# An antibody Fv against a YHS domain-containing protein

The surface this antibody covers, on a YHS domain-containing protein from Actinomycetes, consists largely of loops, with short stretches of strand and helix. It offers exposed backbone for hydrogen bonding and nonpolar side chains set among charged ones. All structures here, and all gains, losses and ties, are computed rather than measured.

Target sequence: MEPSGKPHHGHSHEPAADHTALDPTEVAECPVMRGTMVVKTEAEENGLVREYGGQLYYLCCDSCGALWDASPEEYAG

Starting binder: VH: QVQLVQSGAEVKKPGASVKVSCKASGYTFALFNMNWMRQAPGQGLEWMGWIVPYNDSPTYADKFQGRVTFTLDTSISTAYMELSRLRSDDTAVYYCARPFTISSYYLAYWGQGTLVTVSS VL: DVVMTQSPLSLPVTLGQPASISCRSSQSLVDLVGNTFLHWYLQKPGQSPQLLIYLVSNRASGVPDRFSGSGSGTDFTLKISRVEAEDVGVYYCMQKMPMTGTFGQGTKLEIK

Predicted structure:
């Protein structure tokens, strides 16, 4: 695995696109950055979906994915 | 347009409880966390905590743990803050606020505030 | 607990002159993914607070470019290049991370 040349920031670094019209079933809370909502299809497109204990988890960024992968039990609730 | 409209001013005696409502409009209520702050007369702002609608999960600042409860009624797009065992130093203006986006923590939209006066 | 300390607490300024407000945190405000969670608010007399600056240096919508934020780690500054009458009020820095939030004490800006 190549080391990342750049940490990938969470989406709170700049204002995200306006998602105020989304259906609530289209989002999930990122388990790493609590309180951050993730659009499920965007997470799927970016390879940011994980399965643990029979549940799906949706992550907000590559850095959150890396943290999850190192210790999923810390973040799974 | 995003609006947060809070319930009206309240006058309470020590030992009572107060429940402040914050009715949201102009956005899908369940997508955004809701924050609560207060400001005693002539004093600065305090963050009391927040609630995440996705899993109905509140977080309370340590100072308020055990006395404050945050709840939601998503069917009417309304958040509630209840503070119990009131004391005179709970006299303050209470605010609800929503972050700018579903993924931010900085608070862009604020309610108009609700004055709660606790006096004997 | 993260403590936010502002200075000065009272800031009388002549119209048209610059103003600078300092904010210091007791801990680094950089999260695990590199965001710095420091924000600035203005509360004008009789109003709810309004967001001015988010994530250290980004101006909120409608905020004039005479306002700027800077800093890193634990030390942050809000600058107003030329103070105007509508800038009167109390300025708060705030840290807001997923599980915590703390305001500074506030800096009251007045026209002298």
């Amino acid at each position: 695995m190549e080391p990342s040349g750049k940490p990938h920031h969470g989406h709170s670094h700049e204002p995200a696109a306006d998602h105020t019209a989304l259906d609530p079933t289209e989002v999930a809370e990122c388990p790493v950055m609590r309180g951050t909502m993730v659009v499920k299809t965007e997470a799927e497109e970016n390879g940011l979906v994980r399965e643990y204990g029979g549940q799906l988890y949706y992550l907000c960024c590559d850095s959150c994915g890396a943290l999850w992968d190192a210790s999923p039990e810390e973040y799974a609730g | 347009q995003v609006q947060l409209v809070q319930s009206g001013a309240e006058v309470k005696k020590p030992g009572a409880s107060v429940k402040v409502s914050c009715k949201a409009s102009g956005y899908t209520f369940a997508l955004f966390n809701m924050n609560w702050m207060r400001q005693a007369p002539g004093q600065g702002l305090e963050w009391m905590g927040w609630i995440v609608p996705y899993n109905d999960s509140p977080t309370y600042a340590d100072k308020f743990q055990g006395r404050v409860t945050f709840t939601l009624d998503t069917s009417i797009s309304t958040a509630y803050m209840e503070l119990s065992r009131l004391r005179s130093d709970d006299t303050a203006v209470y605010y609800c606020a929503r972050p700018f986006t579903i993924s931010s923590y900085y608070l862009a939209y604020w309610g108009q505030g609700t004055l709660v006066t606790v006096s004997s | 607990d993260v403590v936010m300390t502002q200075s000065p607490l009272s800031l009388p300024v002549t119209l048209g002159q610059p103003a600078s407000i300092s904010c210091r945190s007791s801990q680094s405000l950089v999260d695990l993914v590199g965001n710095t969670f420091l924000h600035w608010y203005l509360q004008k007399p009789g109003q709810s607070p309004q967001l001015l600056i988010y994530l250290v240096s980004n101006r909120a919508s409608g905020v004039p470019d005479r306002f700027s934020g800077s800093g890193s780690g634990t030390d942050f500054t809000l600058k107003i290049s030329r103070v105007e009458a509508e800038d009167v009020g109390v300025y708060y820095c705030m840290q807001k991370m997923p599980m915590t939030g703390t305001f500074g004490q506030g800096t009251k800006l007045e026209i002298k």

Numbering is sequential along each chain. Binder residues are marked heavy or light, and unmarked residues belong to the target. Each design is made from, and compared with, the best so far, called the baseline.

## Heavy N55R and light L55R

With heavy N55R and light L55R, predicted binding is looser. In the baseline, heavy Asn55 hydrogen-bonds to Glu29 and light Leu55 grazes Ser12. Arginine could in principle pair with the glutamate, but the variant has no reliable pose to show what either substitution does.

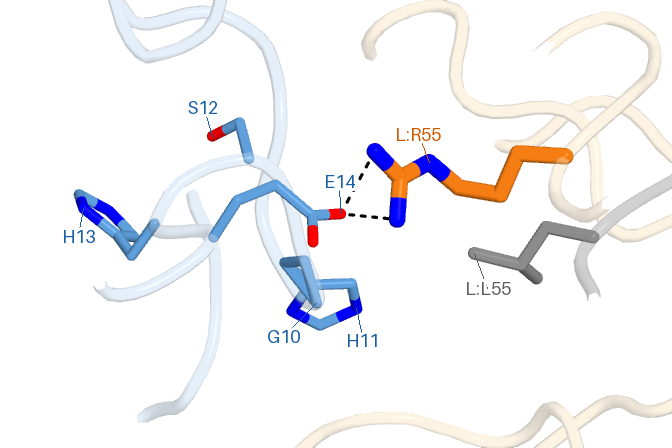
Light L55R near target His11, Ser12 and His13, with the old side chain gray, the new one orange and target residues blue. In every panel, a dashed line is a polar contact in that particular model; the text counts only contacts that most of the models share.

## Heavy T28D/Y105P

Heavy T28D/Y105P likely ranks below the baseline. Heavy Thr28 ordinarily hydrogen-bonds to the Thr20 backbone, and heavy Tyr105 to Thr36 and the backbone of Met33 and Arg34. Proline cannot donate a hydrogen bond, a plausible cost, although the new contacts are uncertain.

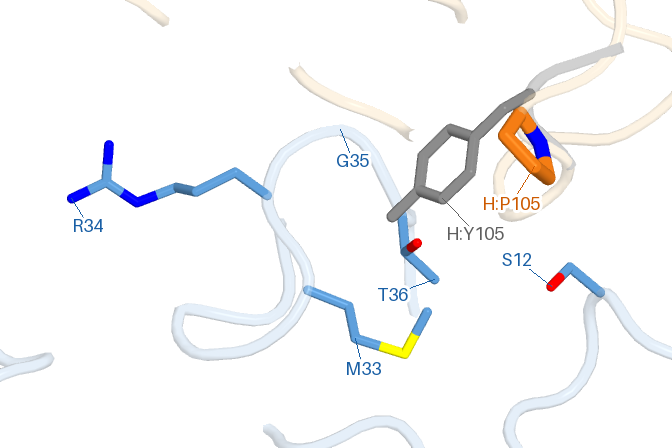
Heavy Y105P, laid onto the earlier design's pose, near target Met33 through Thr36.

## Heavy V52L/Y105R

The heavy V52L/Y105R variant is expected to bind less tightly. Both original side chains rest against Gly35, where close approach to the backbone may leave little tolerance for new shapes. The variant cannot be placed with confidence, and the start remains the baseline.

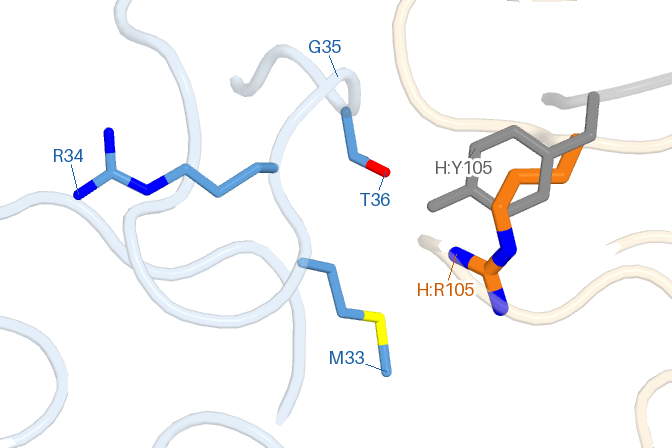
Heavy Y105R near target Met33, Arg34, Gly35 and Thr36.

## Heavy L31V/S57R

Heavy L31V/S57R strengthens modelled binding, and both mutations are carried forward. Heavy Val31 keeps leucine's contacts with Leu22 and Val27 and exchanges Thr20 for Pro24 as the pose shifts. Where serine had no steady partner, heavy Arg57 forms a salt bridge with Glu29, though it lies near the like-charged Arg34. Either the compact nonpolar fit or the charge pair could account for the gain.

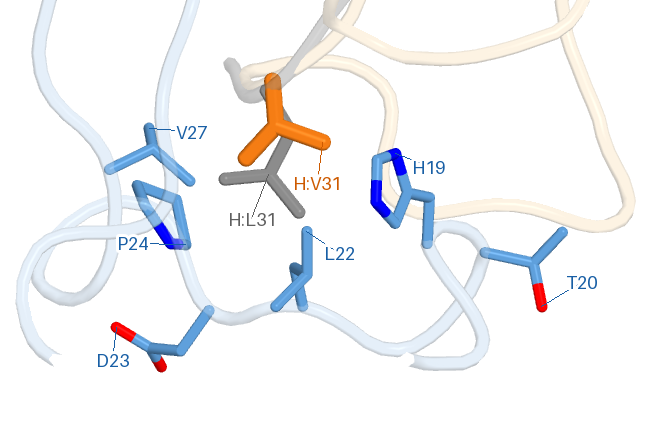
Heavy L31V near target Thr20, Leu22, Pro24 and Val27.

## Heavy N33Y/Y106L

Per the model, heavy N33Y/Y106L probably lowers affinity sharply. Heavy Asn33 hydrogen-bonds to the Gly35 backbone, whereas heavy Tyr106 only brushes His13. A bulky ring in place of the small amide is the likelier cause, but no dependable pose confirms it.

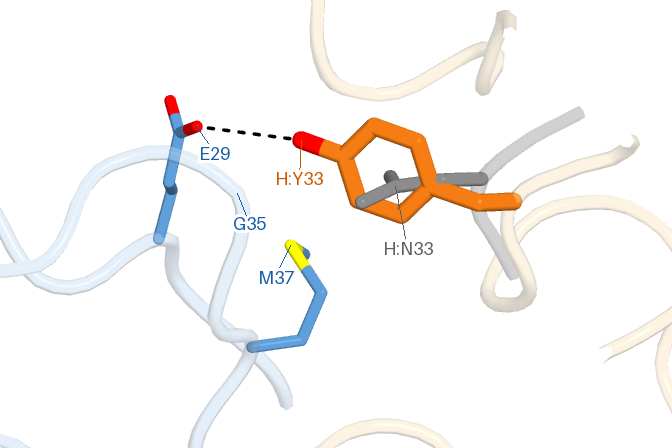
Heavy N33Y near target Glu29, Gly35 and Met37.

## Light V33I/Y54F

For light V33I/Y54F, predicted binding is about unchanged, and the baseline stays. Light Ile33 keeps valine's Ser63 contact and adds His8, His9 and Cys61. In the framework, light Phe54 loses tyrosine's contact with His13, so gains and losses may cancel.

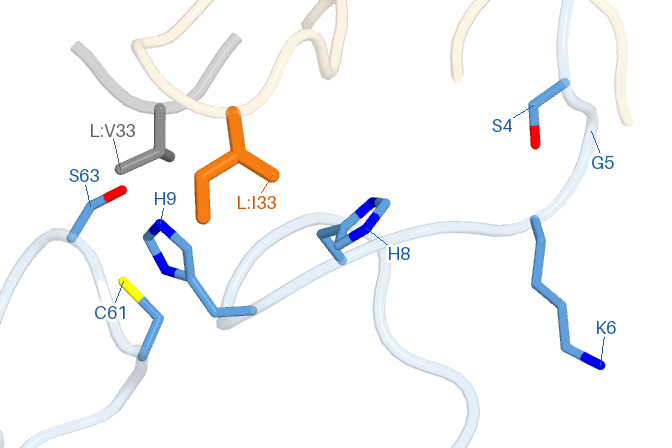
Light V33I near target His8, His9, Cys61 and Ser63.

## Light V33A/N35D

With light V33A/N35D, the binder likely ranks above the baseline and replaces it. Light Ala33 lies against Cys61 instead of Ser63, and light Asp35 hydrogen-bonds to Ser12, where asparagine made no lasting contact. Nearby, light Leu32 gains packing against Met33 and a backbone hydrogen bond to Ser63, suggesting that the whole loop sits better.

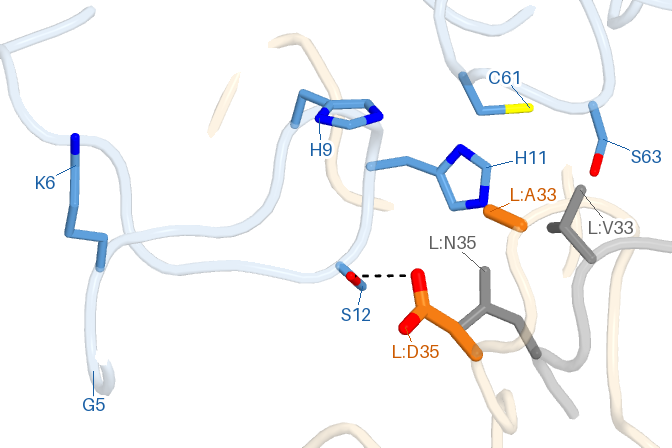
Light V33A/N35D near target Ser12, Cys61 and Ser63.

## Heavy W50Y/Y54V

As modelled, heavy W50Y/Y54V may well bind less tightly. Heavy Tyr50 meets Gly35 as tryptophan does. Heavy Tyr54, however, spans Val27, Ala28, Glu29 and Met37, of which valine retains only Met37. The short side chain probably covers these strands too poorly.

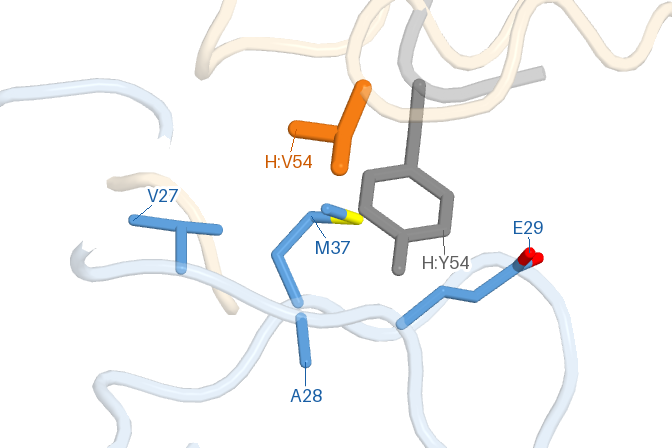
Heavy Y54V near target Val27, Ala28, Glu29 and Met37.

## Heavy R98G/Y105W

Heavy R98G/Y105W weakens computed binding. Heavy Trp105 lies against Met33 and Thr36 but lacks tyrosine's hydrogen bonds to His11 and Thr36. Heavy position 98 has no steady target contact in either form, although glycine there might loosen CDR-H3.

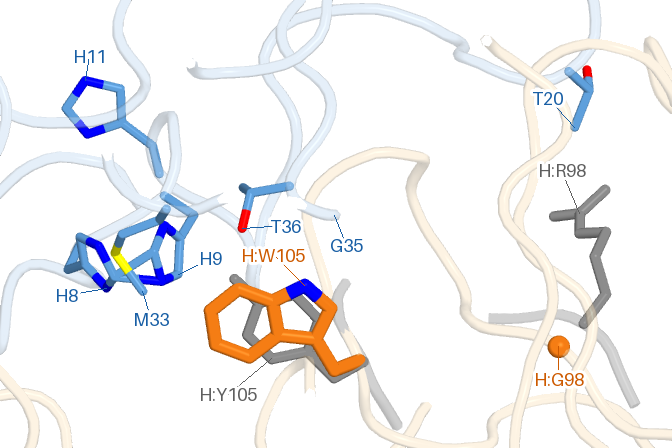
Heavy R98G/Y105W with target His11, Met33 and Thr36.

## Light A33R/F37Q

Light A33R/F37Q greatly boosts predicted affinity and becomes the baseline. Light Arg33 extends alanine's Cys61 contact to Cys60. Light Gln37 gives up phenylalanine's packing against His11, and heavy Tyr105 and light Asp31 lose their hydrogen bonds to that histidine. Arginine's reach may help, but the contacts do not fully explain so large a gain.

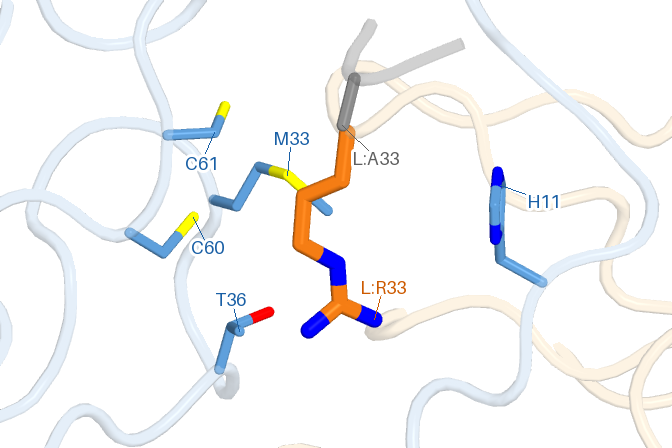
Light A33R near target Met33, Cys60 and Cys61.

## Heavy Y54V and light R33Y

With heavy Y54V and light R33Y, binding is predicted to be far looser. Heavy Val54 loses Ala28 and Glu29, while light Tyr33 keeps Cys61 but not Cys60. Coverage shrinks at separate parts of the site, and either loss may contribute.

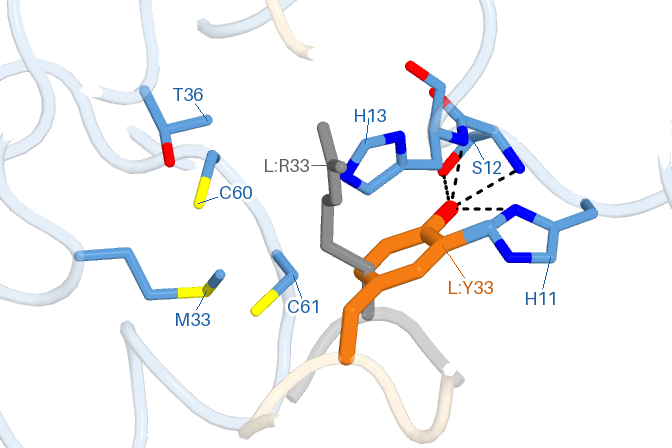
Light R33Y near target Met33, Cys60 and Cys61.

## Light D35N/M99D

Light D35N/M99D likely ranks alongside the baseline and is not retained. Light Asp35 no longer has a steady partner in the baseline, and asparagine finds a hydrogen bond to His13. Light Asp99 forfeits only methionine's glancing contact with Arg34. Both positions appear peripheral here.

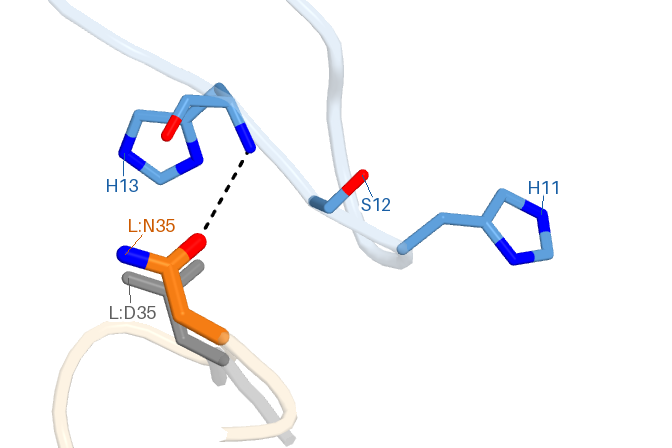
Light D35N near target His11, Ser12 and His13.

## Heavy I102L and light R33L

Taken together, heavy I102L and light R33L are expected to give much weaker binding. Heavy Ile102 nestles among His19, Leu22, Val27, Met37 and Val38. In a shifted pose, leucine reaches only His19 and Met37, and the backbone hydrogen bond moves from the former to the latter. Isoleucine's branching may fit better, but light Leu33 also trades Cys60 for His9 and Met33.

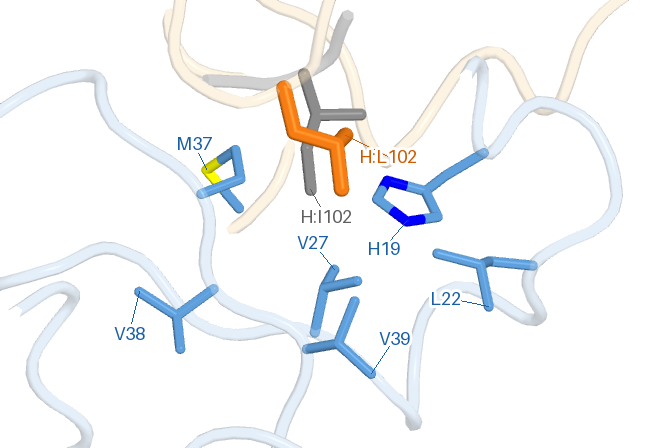
Heavy I102L near target His19, Leu22, Val27, Met37 and Val38.

## Heavy T101F and light M99D

Heavy T101F with light M99D leaves modelled binding about the same, and neither is kept. Heavy Phe101 meets Pro15 and His19 just as threonine does, despite a shift in pose, so the ring seems to add little. Light Asp99 again sheds a marginal Arg34 contact.

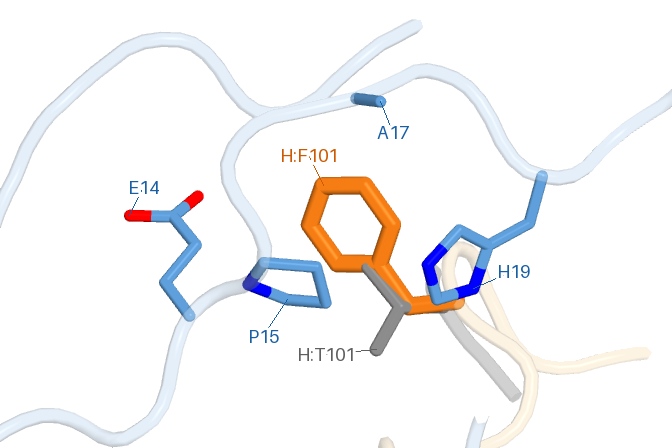
Heavy T101F near target Pro15 and His19.

## Heavy Y54F/S103I

Per the model, heavy Y54F/S103I probably lowers affinity greatly. Heavy Phe54 keeps Val27, Ala28 and Met37 but loses Glu29, suggesting a role for tyrosine's hydroxyl. Heavy Ser103 only skims Thr36 and Met37, and isoleucine just Met37, yet its bulk could contribute to the accompanying shift in pose.

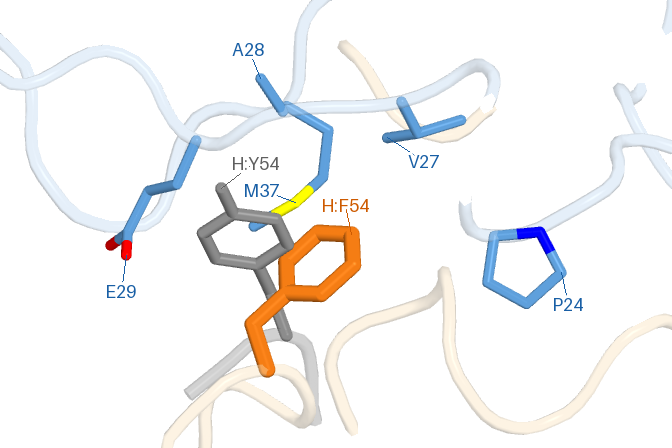
Heavy Y54F near target Val27, Ala28, Glu29 and Met37.

## Heavy V31W and light G34W

For heavy V31W with light G34W, computed binding is far looser. Heavy Trp31 adds Ala21, Leu22 and Asp23 to valine's contacts, but the pose moves and heavy Thr28 loses hydrogen bonds to the Thr20 and Leu22 backbone. The large ring may pry that anchor away. Light Trp34 merely grazes Ser63, as glycine does Pro7.

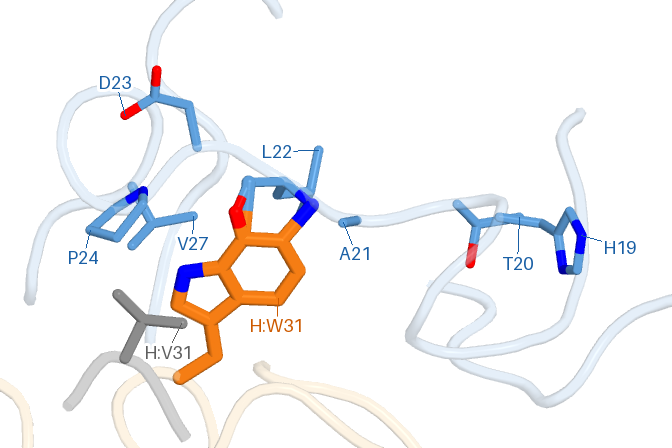
Heavy V31W near target Thr20 through Pro24 and Val27.

## Light L32V/R33I

With light L32V/R33I, the binder likely ranks far below the baseline. Light Leu32 contacts Met33, Ser63, Cys64 and Leu67, whereas the shorter valine reaches only Leu67. Light Ile33 exchanges Cys60 for His9 and Ser63, and the pose shifts. Both side chains may be too short for this patch.

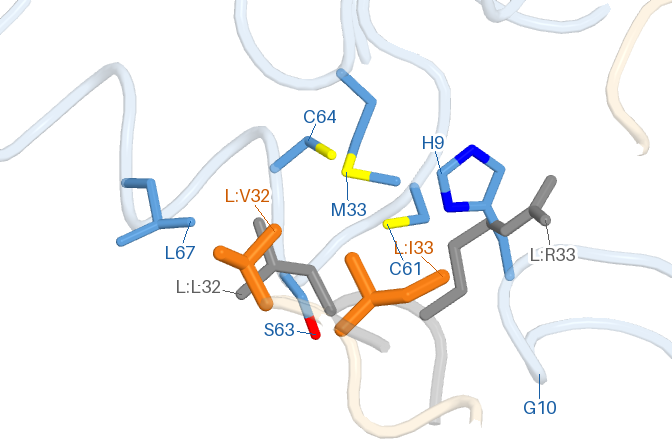
Light L32V/R33I near target Met33, Cys61, Ser63, Cys64 and Leu67.

## The design with heavy L31V/S57R and light V33R/N35D/F37Q

These mutations give the best design overall, which ranks far above the start and has a confidently predicted interface.

Final binder: VH: QVQLVQSGAEVKKPGASVKVSCKASGYTFAVFNMNWMRQAPGQGLEWMGWIVPYNDRPTYADKFQGRVTFTLDTSISTAYMELSRLRSDDTAVYYCARPFTISSYYLAYWGQGTLVTVSS VL: DVVMTQSPLSLPVTLGQPASISCRSSQSLVDLRGDTQLHWYLQKPGQSPQLLIYLVSNRASGVPDRFSGSGSGTDFTLKISRVEAEDVGVYYCMQKMPMTGTFGQGTKLEIK

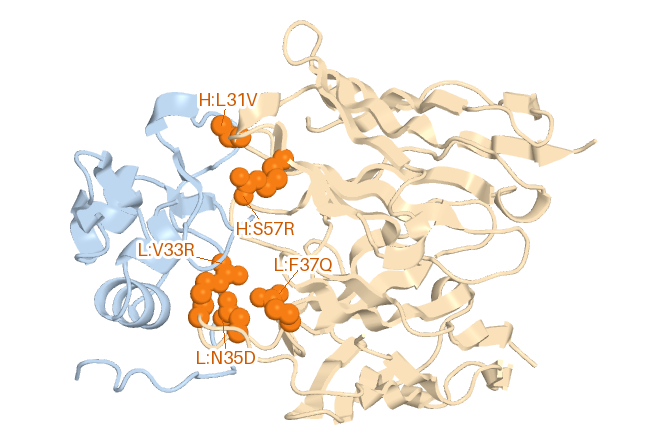
The whole final complex, with the target pale blue, the binder pale orange and side chains that differ from the start as orange spheres.

## What this target wants from a binder

Because the mutations come in pairs, preferences at single positions are inferences. On the heavy chain, the predictions favor Tyr54 lying across the target's strands and Ile102 filling the nonpolar patch around target Leu22, Val27 and Met37. They favor compact heavy Val31, introduced with heavy Arg57, and hydrogen-bonding side chains at heavy Thr28, heavy Asn33, heavy Asn55 and heavy Tyr105.

They also favor light Leu32 against the target helix and a long light Arg33 beside Cys60 and Cys61, in the company of light Gln37. Heavy position 101 and light positions 35 and 99 appear tolerant in this setting.

The predictions disfavor large rings at heavy positions 31 and 33, replacement of heavy Tyr54 or heavy Tyr105, and hydrophobic substitutes for light Arg33. Even conservative exchanges at heavy Ile102 and light Leu32 accompany large predicted losses, so exact side-chain shape is worth preserving there.